# A nanobody against a bacterial MEKHLA domain

How does a binder grip a surface that mixes greasy side chains, charged groups and glycine-rich loops? Nonpolar groups benefit from being covered, but carboxylates and exposed backbone need new partners when they give up water. That is the problem posed by this site on a bacterial MEKHLA domain-containing protein.

Here is the target: MTPFDDDFAELLLSSHLRLVGEPLCPTEWQSGPDAARWLYEKAPFGLLAHDTSADPRFLYANSTAQGCFGYSWDEFVGLPSRLSARPDGQEDRDAFVRAVTVDHFATGYRGLRVGRNGRPFWIEDVTMWDLMDAGGGIHGQAAVFRSWRPADD

And here is the starting nanobody: EVQLLESGGGLVQPGGSLRLSCAASGFTLSDNYTSWVRQAPGKGPEWVSGIRRNGGRTYYADSVKGRFTISRDNSKNTLYLQMNSLRAEDTAVYYCAKPERDPGKPSRQYRGQGTLVTVSS

Modelled complex:
Amino acid sequence: MTPFDDDFAELLLSSHLRLVGEPLCPTEWQSGPDAARWLYEKAPFGLLAHDTSADPRFLYANSTAQGCFGYSWDEFVGLPSRLSARPDGQEDRDAFVRAVTVDHFATGYRGLRVGRNGRPFWIEDVTMWDLMDAGGGIHGQAAVFRSWRPADD
Amino acid sequence: EVQLLESGGGLVQPGGSLRLSCAASGFTLSDNYTSWVRQAPGKGPEWVSGIRRNGGRTYYADSVKGRFTISRDNSKNTLYLQMNSLRAEDTAVYYCAKPERDPGKPSRQYRGQGTLVTVSS
Repeated sequence: MTPFDDDFAELLLSSHLRLVGEPLCPTEWQSGPDAARWLYEKAPFGLLAHDTSADPRFLYANSTAQGCFGYSWDEFVGLPSRLSARPDGQEDRDAFVRAVTVDHFATGYRGLRVGRNGRPFWIEDVTMWDLMDAGGGIHGQAAVFRSWRPADD
Repeated sequence: EVQLLESGGGLVQPGGSLRLSCAASGFTLSDNYTSWVRQAPGKGPEWVSGIRRNGGRTYYADSVKGRFTISRDNSKNTLYLQMNSLRAEDTAVYYCAKPERDPGKPSRQYRGQGTLVTVSS
């Protein structure tokens, strides 16, 4: 899958509407031929997705998320998602992921993350939701974070 | 064993109303997200509406907002879809659905056999 895959962008946008109940993006970017590119290149939020495997691996990271973690697309895709979290955040993350499993979304998460440089940072105001298609099938989970900051200010 | 049984479909004129029912067994509706999905002849599935567990916040596709209402009766473990102001494009087989998450496998869902709604003059 490429970072500009229109079908995956449609899955991100439509699953957020189906499960979170609100558009992921402003109206002009919620549909149309440029939505996938806007999500990847221009969105001011970090956007991540991982698969449904027993040890979930990243499928997608937009440019904002890549900048925050210091990983390129090729480094992000296939990386186990658990390796991007610190132990403090893993306990909170497990409880949050369990809530997403039951409800198919959850909001208000704050997670301690680590990227390429090993320095911890917070992602804040995180919404996570199941990548549910129109037929109700679940292909993974996505997360959006709209703010982030260094952990040891 | 999870089972979902849809009923209440039929032939209706444009502008008419129908109420669909979905009897659920093998799980508790109020503990789960559930939804209505429809499939028109020759087309792929279309998500119509969803309802959260417990407090029951509801969501709708833009194509049905203001016309359709999802609800449930927890004492009967039954999901409903009230459809008003029906139009020809609402013609489809309607399914209630419970998504299933299965690590390492292709996605699946539980749904019933469906109930046909035909909107025609």

Every structure and effect on binding that follows is computed, so treat each as a plausible guess rather than a measurement. Residues are numbered sequentially along each chain.

## CDR2 and its partners in CDR3

We begin with Arg52Asn/Gln109Leu. The binder's Arg52 hydrogen-bonds to the backbone of target Val20 and rests against Phe105. Its Gln109 bonds to the backbone of target Gly135 and touches Gly136.

The predicted effect on binding is strongly unfavorable, and we keep the starting design. No reliable complex emerges. Lost backbone bonds may be responsible, but we cannot separate the swaps.

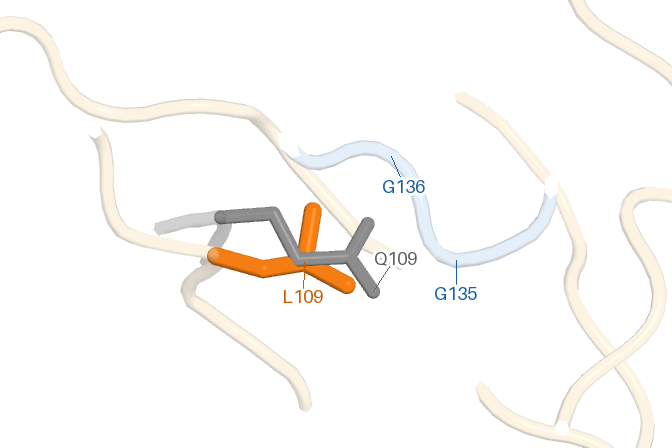
Gln109Leu is shown with the old side chain in gray, the new one in orange, and target Gly135 and Gly136 in blue. Here and below, any dashes link polar atoms that lie close in one sampled model; the description keeps to bonds found in a majority of the models.

Next comes Arg52Asp/Pro103Phe, which replaces the same arginine along with a CDR3 proline that grazes target Thr52 and Ala54.

Predicted binding is far weaker than for the starting design, and the binder's placement is again uncertain. Both trials remove Arg52, which suggests that it matters, although neither tests it alone.

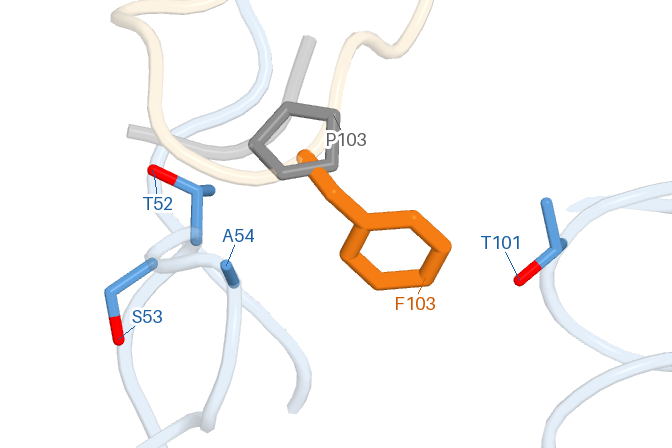
Pro103Phe is shown with target Thr52, Ala54 and Thr101.

Now take Arg53Glu/Tyr59His. The binder's Arg53 forms a salt bridge with target Asp103, while its Tyr59 lies across target Leu19, Val20 and Gly21.

The complex is expected to form far less readily, so the starting design stands. There is no trustworthy structure to inspect. A glutamate could repel Asp103, though the histidine may share the blame.

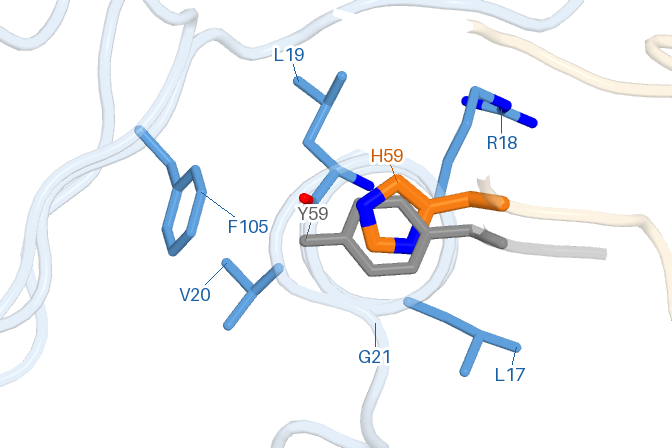
Tyr59His appears beside target Leu17 through Gly21 and Phe105.

What about Tyr59Asn alone? It takes the same aromatic ring away from target Leu19, Val20 and Gly21.

Modelled binding is enhanced, and this becomes the best design so far. Asn59 trades the ring's packing for a hydrogen bond to the backbone of target Leu17. A small amide plausibly suits the backbone available near the end of this helix.

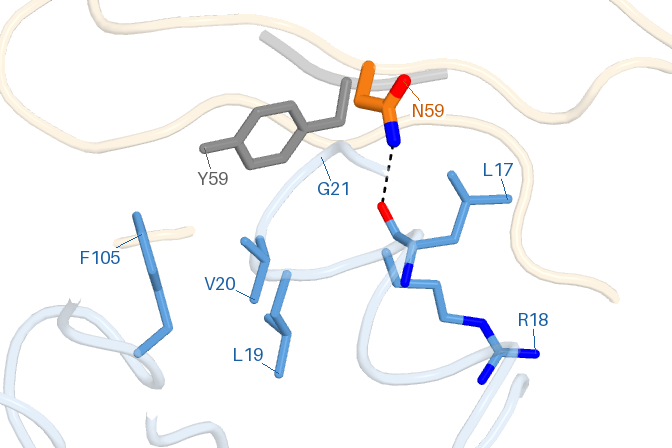
Tyr59Asn appears beside target Leu17 through Gly21 and Phe105.

Carrying Asn59 forward, we come to Arg53Val. In this design the arginine touches target Val102 as well as pairing with Asp103.

The binder is predicted to hold the target about as firmly, and the swap is not kept. Valine still touches Val102, and its backbone bonds to Asp103, as does the neighboring binder residue Asn54. Those bonds may compensate for the missing salt bridge.

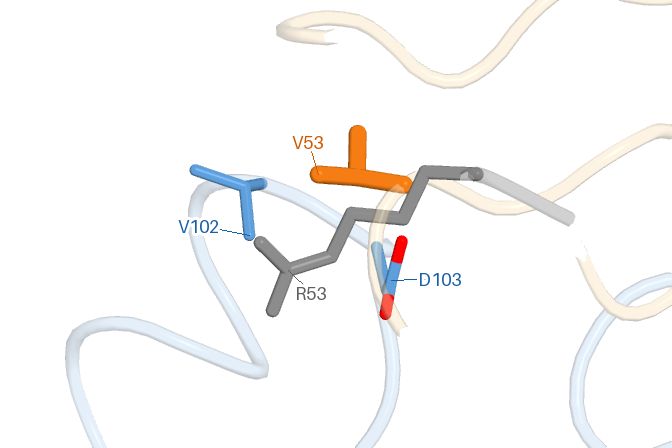
Arg53Val is drawn with target Val102 and Asp103.

## CDR3 against the target's strands

Pro99His alters a CDR3 residue that nestles against target His104, Met132 and Ile138.

With histidine installed, we get a predicted inferior binder, so proline stays. His99 touches Met132 and Gly136 but leaves His104 and Ile138, and the binder's Gln109 loses its packing against Gly136. The compact, rigid proline probably fits this patch more closely.

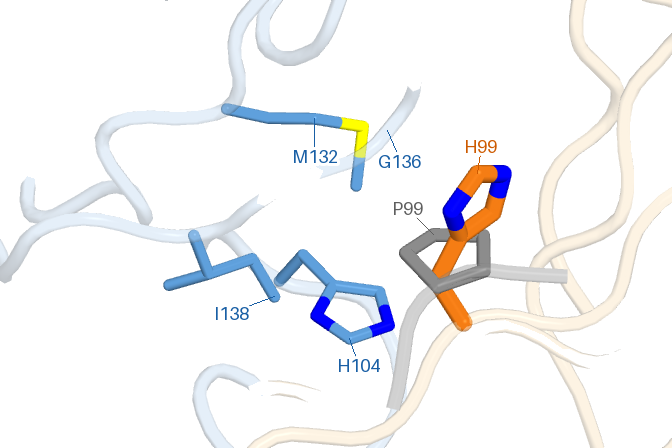
Pro99His sits among target His104, Met132, Gly136 and Ile138.

Further along the loop is Arg101Lys. The arginine makes a salt bridge with target Asp130 and leans on Ile138.

The computed effect on binding is unfavorable, and arginine is retained. Yet lysine keeps both interactions and also packs against Asp130, so the contacts do not explain the difference.

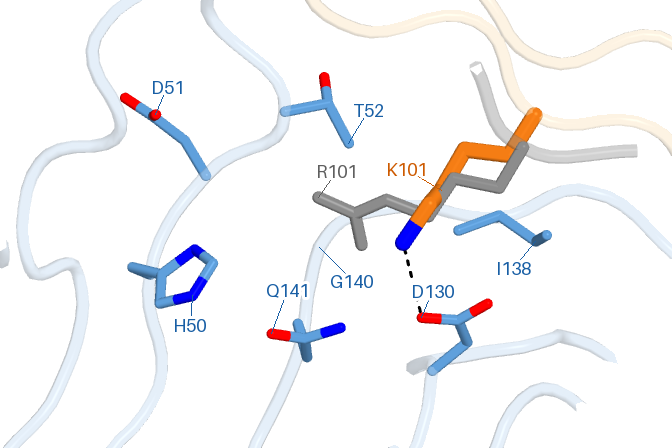
Arg101Lys is shown with target residues including Asp130, Ile138 and Gln141.

## The binder near target Val102

Arg53Lys makes the same exchange in CDR2, where arginine contacts target Val102 and pairs with Asp103.

Binding is predicted to be weaker, and the swap is dropped. Lysine touches Asp103 but loses both the salt bridge and Val102. Unlike valine, it gains no hydrogen bonds in return, which may be why preserving the charge is not enough.

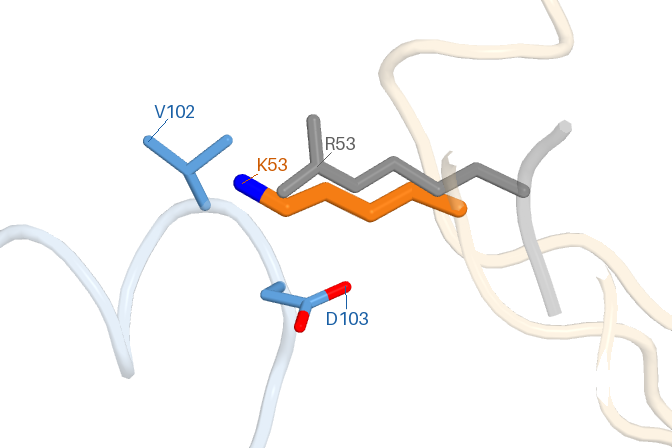
Arg53Lys is drawn with target Val102 and Asp103.

In CDR1, Asp31Trp replaces a residue that only brushes target Val102.

The modelled complex forms less readily, so aspartate remains. Tryptophan makes the same marginal contact, leaving no clear cause at the interface. Its large ring finds nothing new to cover.

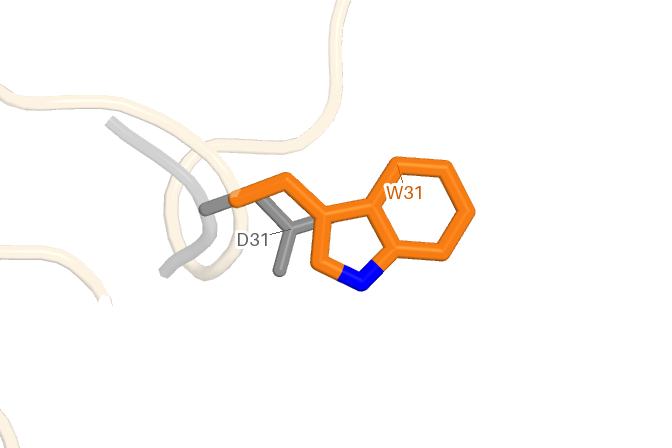
Asp31Trp is shown with no target residue close enough to draw.

## CDR3 along the glycine-rich loop, with CDR2

Consider Ser107Tyr. The binder's serine sits against target Ile138 and hydrogen-bonds to its backbone.

Predicted binding is reduced, and the best design so far is unchanged. Tyrosine merely skims target Ile138 and His139, and the binder's Asn59 loses its bond to target Leu17. The ring may be too bulky to let the chains approach closely.

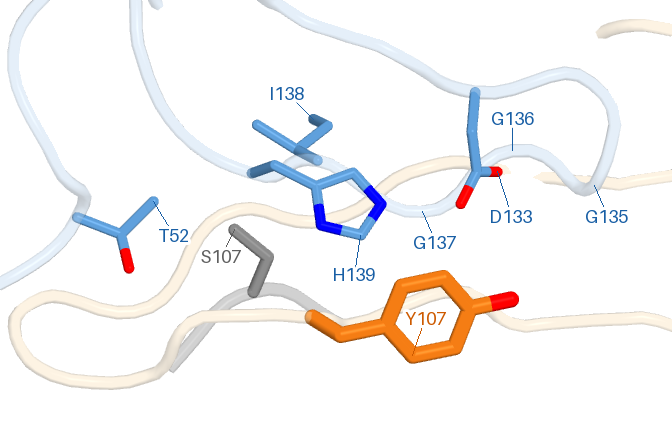
Ser107Tyr appears with target Gly135 through His139, plus Thr52 and Asp133.

Ser107Gly removes that same serine side chain, along with the hydroxyl that bonds to target Ile138.

The binder is expected to hold the target more firmly, and we carry Gly107 forward. It bonds to Ile138 backbone to backbone, suggesting that close approach matters here.

Other contacts shift too. The binder's Arg101 leaves target Ile138 for Thr101, and its Pro103 settles against target Ala54. Meanwhile its Pro99 loses target Met132, and its Gln109 loses the bond to target Gly135. The benefit may therefore involve the whole loop.

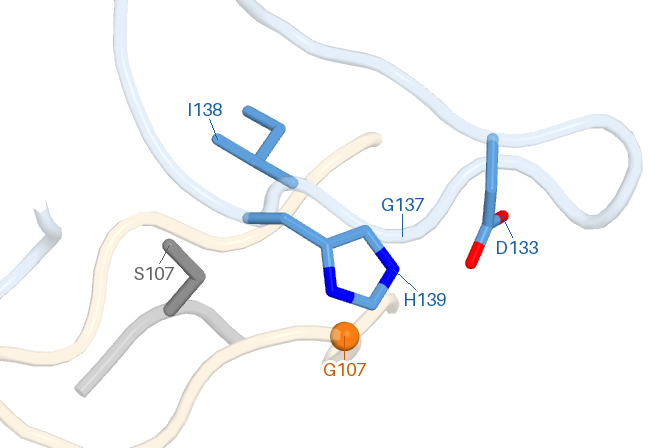
Ser107Gly is shown near target Gly137, Ile138 and His139, with the old binder laid onto the new pose.

Now we have Arg53Ser/Gln109Leu. The arginine still contacts target Val102 and Asp103, while the glutamine lies along target Gly135, Gly136 and Gly137.

The pair yields a predicted superior binder and becomes the best design so far. Ser53 bonds to Asp103 through both backbone and hydroxyl, and Leu109 rests on Gly136. The binder's Tyr33 gains a backbone bond with Val102 and contact with Asp103. Its Arg101 returns from target Thr101 to Ile138, and its Asn59 releases target Leu17.

A shorter residue at binder position 53 may let CDR1 draw closer, but neither swap can claim the credit alone.

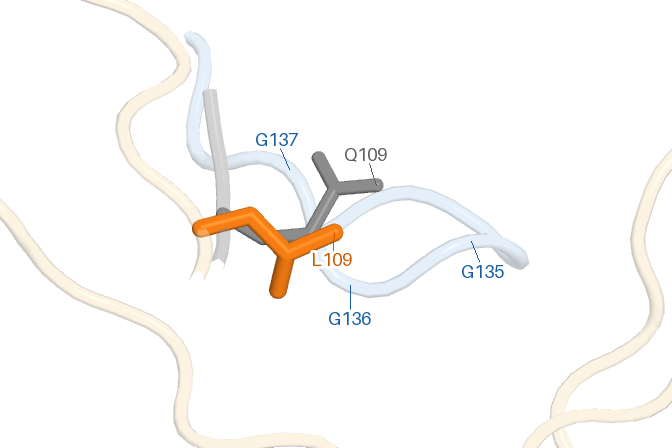
Gln109Leu is drawn beside target Gly135, Gly136 and Gly137.

## The loops around target Asp103 and His104

Asn32Ile changes a CDR1 residue in only glancing contact with target Val102 and Asp103.

The modelled effect on binding is strongly unfavorable, and asparagine stays. No dependable binding geometry remains. Such slight contacts cannot explain this, though the asparagine might help shape its loop.

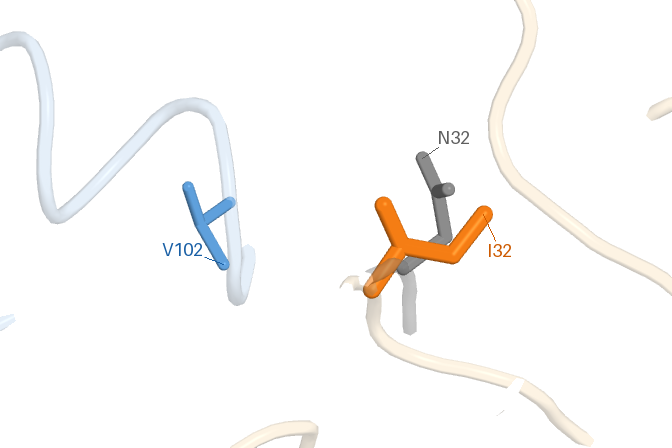
Asn32Ile is shown near target Val102.

Next is Tyr33Ile/Pro99Tyr. The binder's Tyr33 touches target Leu19, Asp103, His104 and Met132, and shares a backbone bond with Val102. Its Pro99 contacts target His104, Met132 and Ile138, with its backbone bonded to His104.

Computed binding is far weaker, and both swaps are discarded. Ile33 makes only faint contacts, while Tyr99 reaches target Leu19, His104 and Met132 and bonds to Asp130. The binder shifts, and although it picks up contacts elsewhere, its framework residues Trp47 and Val37 lose target Ala134 and Gly135, respectively. Covering this patch from another loop apparently disturbs the wider fit, though either swap could be responsible.

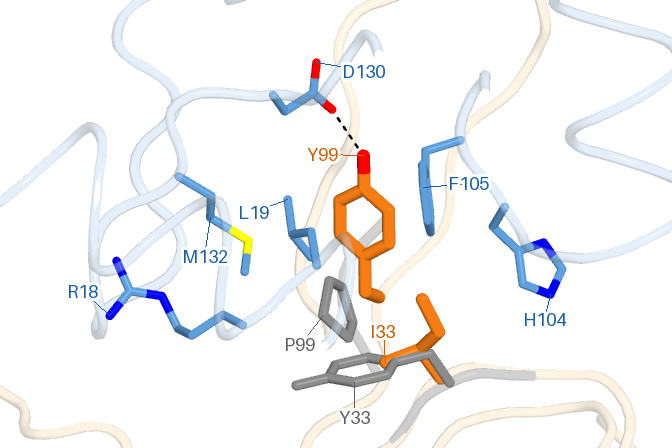
Tyr33Ile/Pro99Tyr is shown with target Leu19, His104, Asp130 and Met132, with the old binder laid onto the new pose.

Ser53Ala removes the binder hydroxyl that bonds to target Asp103.

The complex is predicted to form about as readily, and serine is kept. Alanine preserves the backbone bond to Asp103, the binder's Asn54 adds another, and its Asn59 regains target Leu17. The hydroxyl seems dispensable when other groups supply hydrogen bonds.

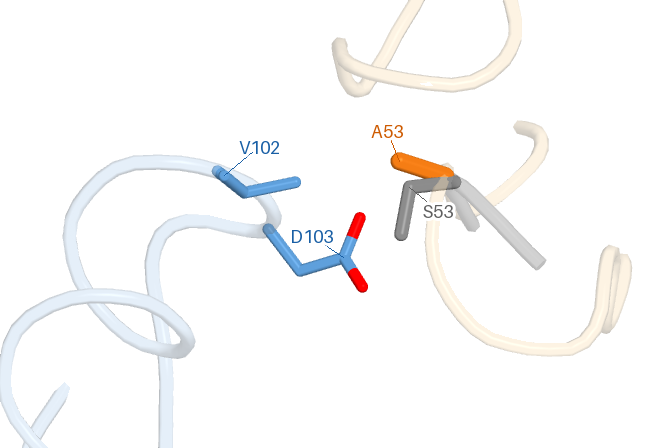
Ser53Ala is drawn with target Val102 and Asp103.

## The whole interface

The best design overall carries Arg53Ser/Tyr59Asn/Ser107Gly/Gln109Leu. It is predicted to bind far better than the starting nanobody, with a confidently modelled interface.

Its sequence is: EVQLLESGGGLVQPGGSLRLSCAASGFTLSDNYTSWVRQAPGKGPEWVSGIRSNGGRTNYADSVKGRFTISRDNSKNTLYLQMNSLRAEDTAVYYCAKPERDPGKPGRLYRGQGTLVTVSS

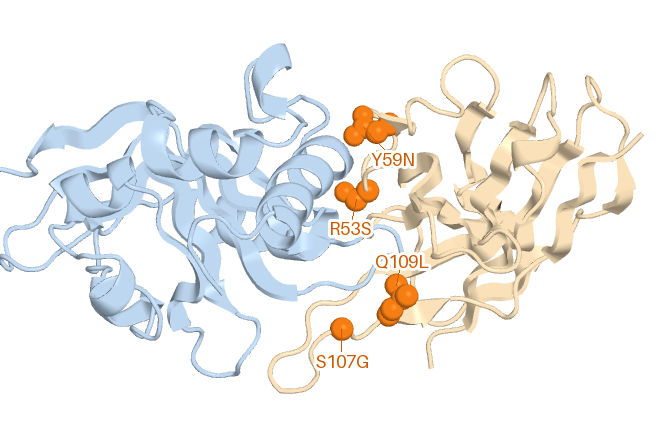
The final complex shows the target in pale blue and the binder in pale orange, with side chains that differ from the start as orange spheres.

So what does this target want? The predictions favor an aromatic Tyr33 and a compact Pro99 over target His104 and Met132, supported by framework Trp47 at target Arg18 and Ala134. They favor keeping the binder's Arg52 against the backbone of target Leu19 and Val20, and its Arg101 paired with target Asp130.

Around that core, they favor small residues that make hydrogen bonds involving backbone. The binder's Asn59 now reaches the backbone of target Arg18, its Gly107 pairs with target Ile138, and serine or alanine at its position 53 meets target Asp103. Leucine is accommodated at binder position 109, though its separate contribution is unknown.

The predictions discourage bulky rings at binder positions 31, 99 and 107, lysine at 53 or 101, and isoleucine in place of Asn32, however little that residue appears to touch.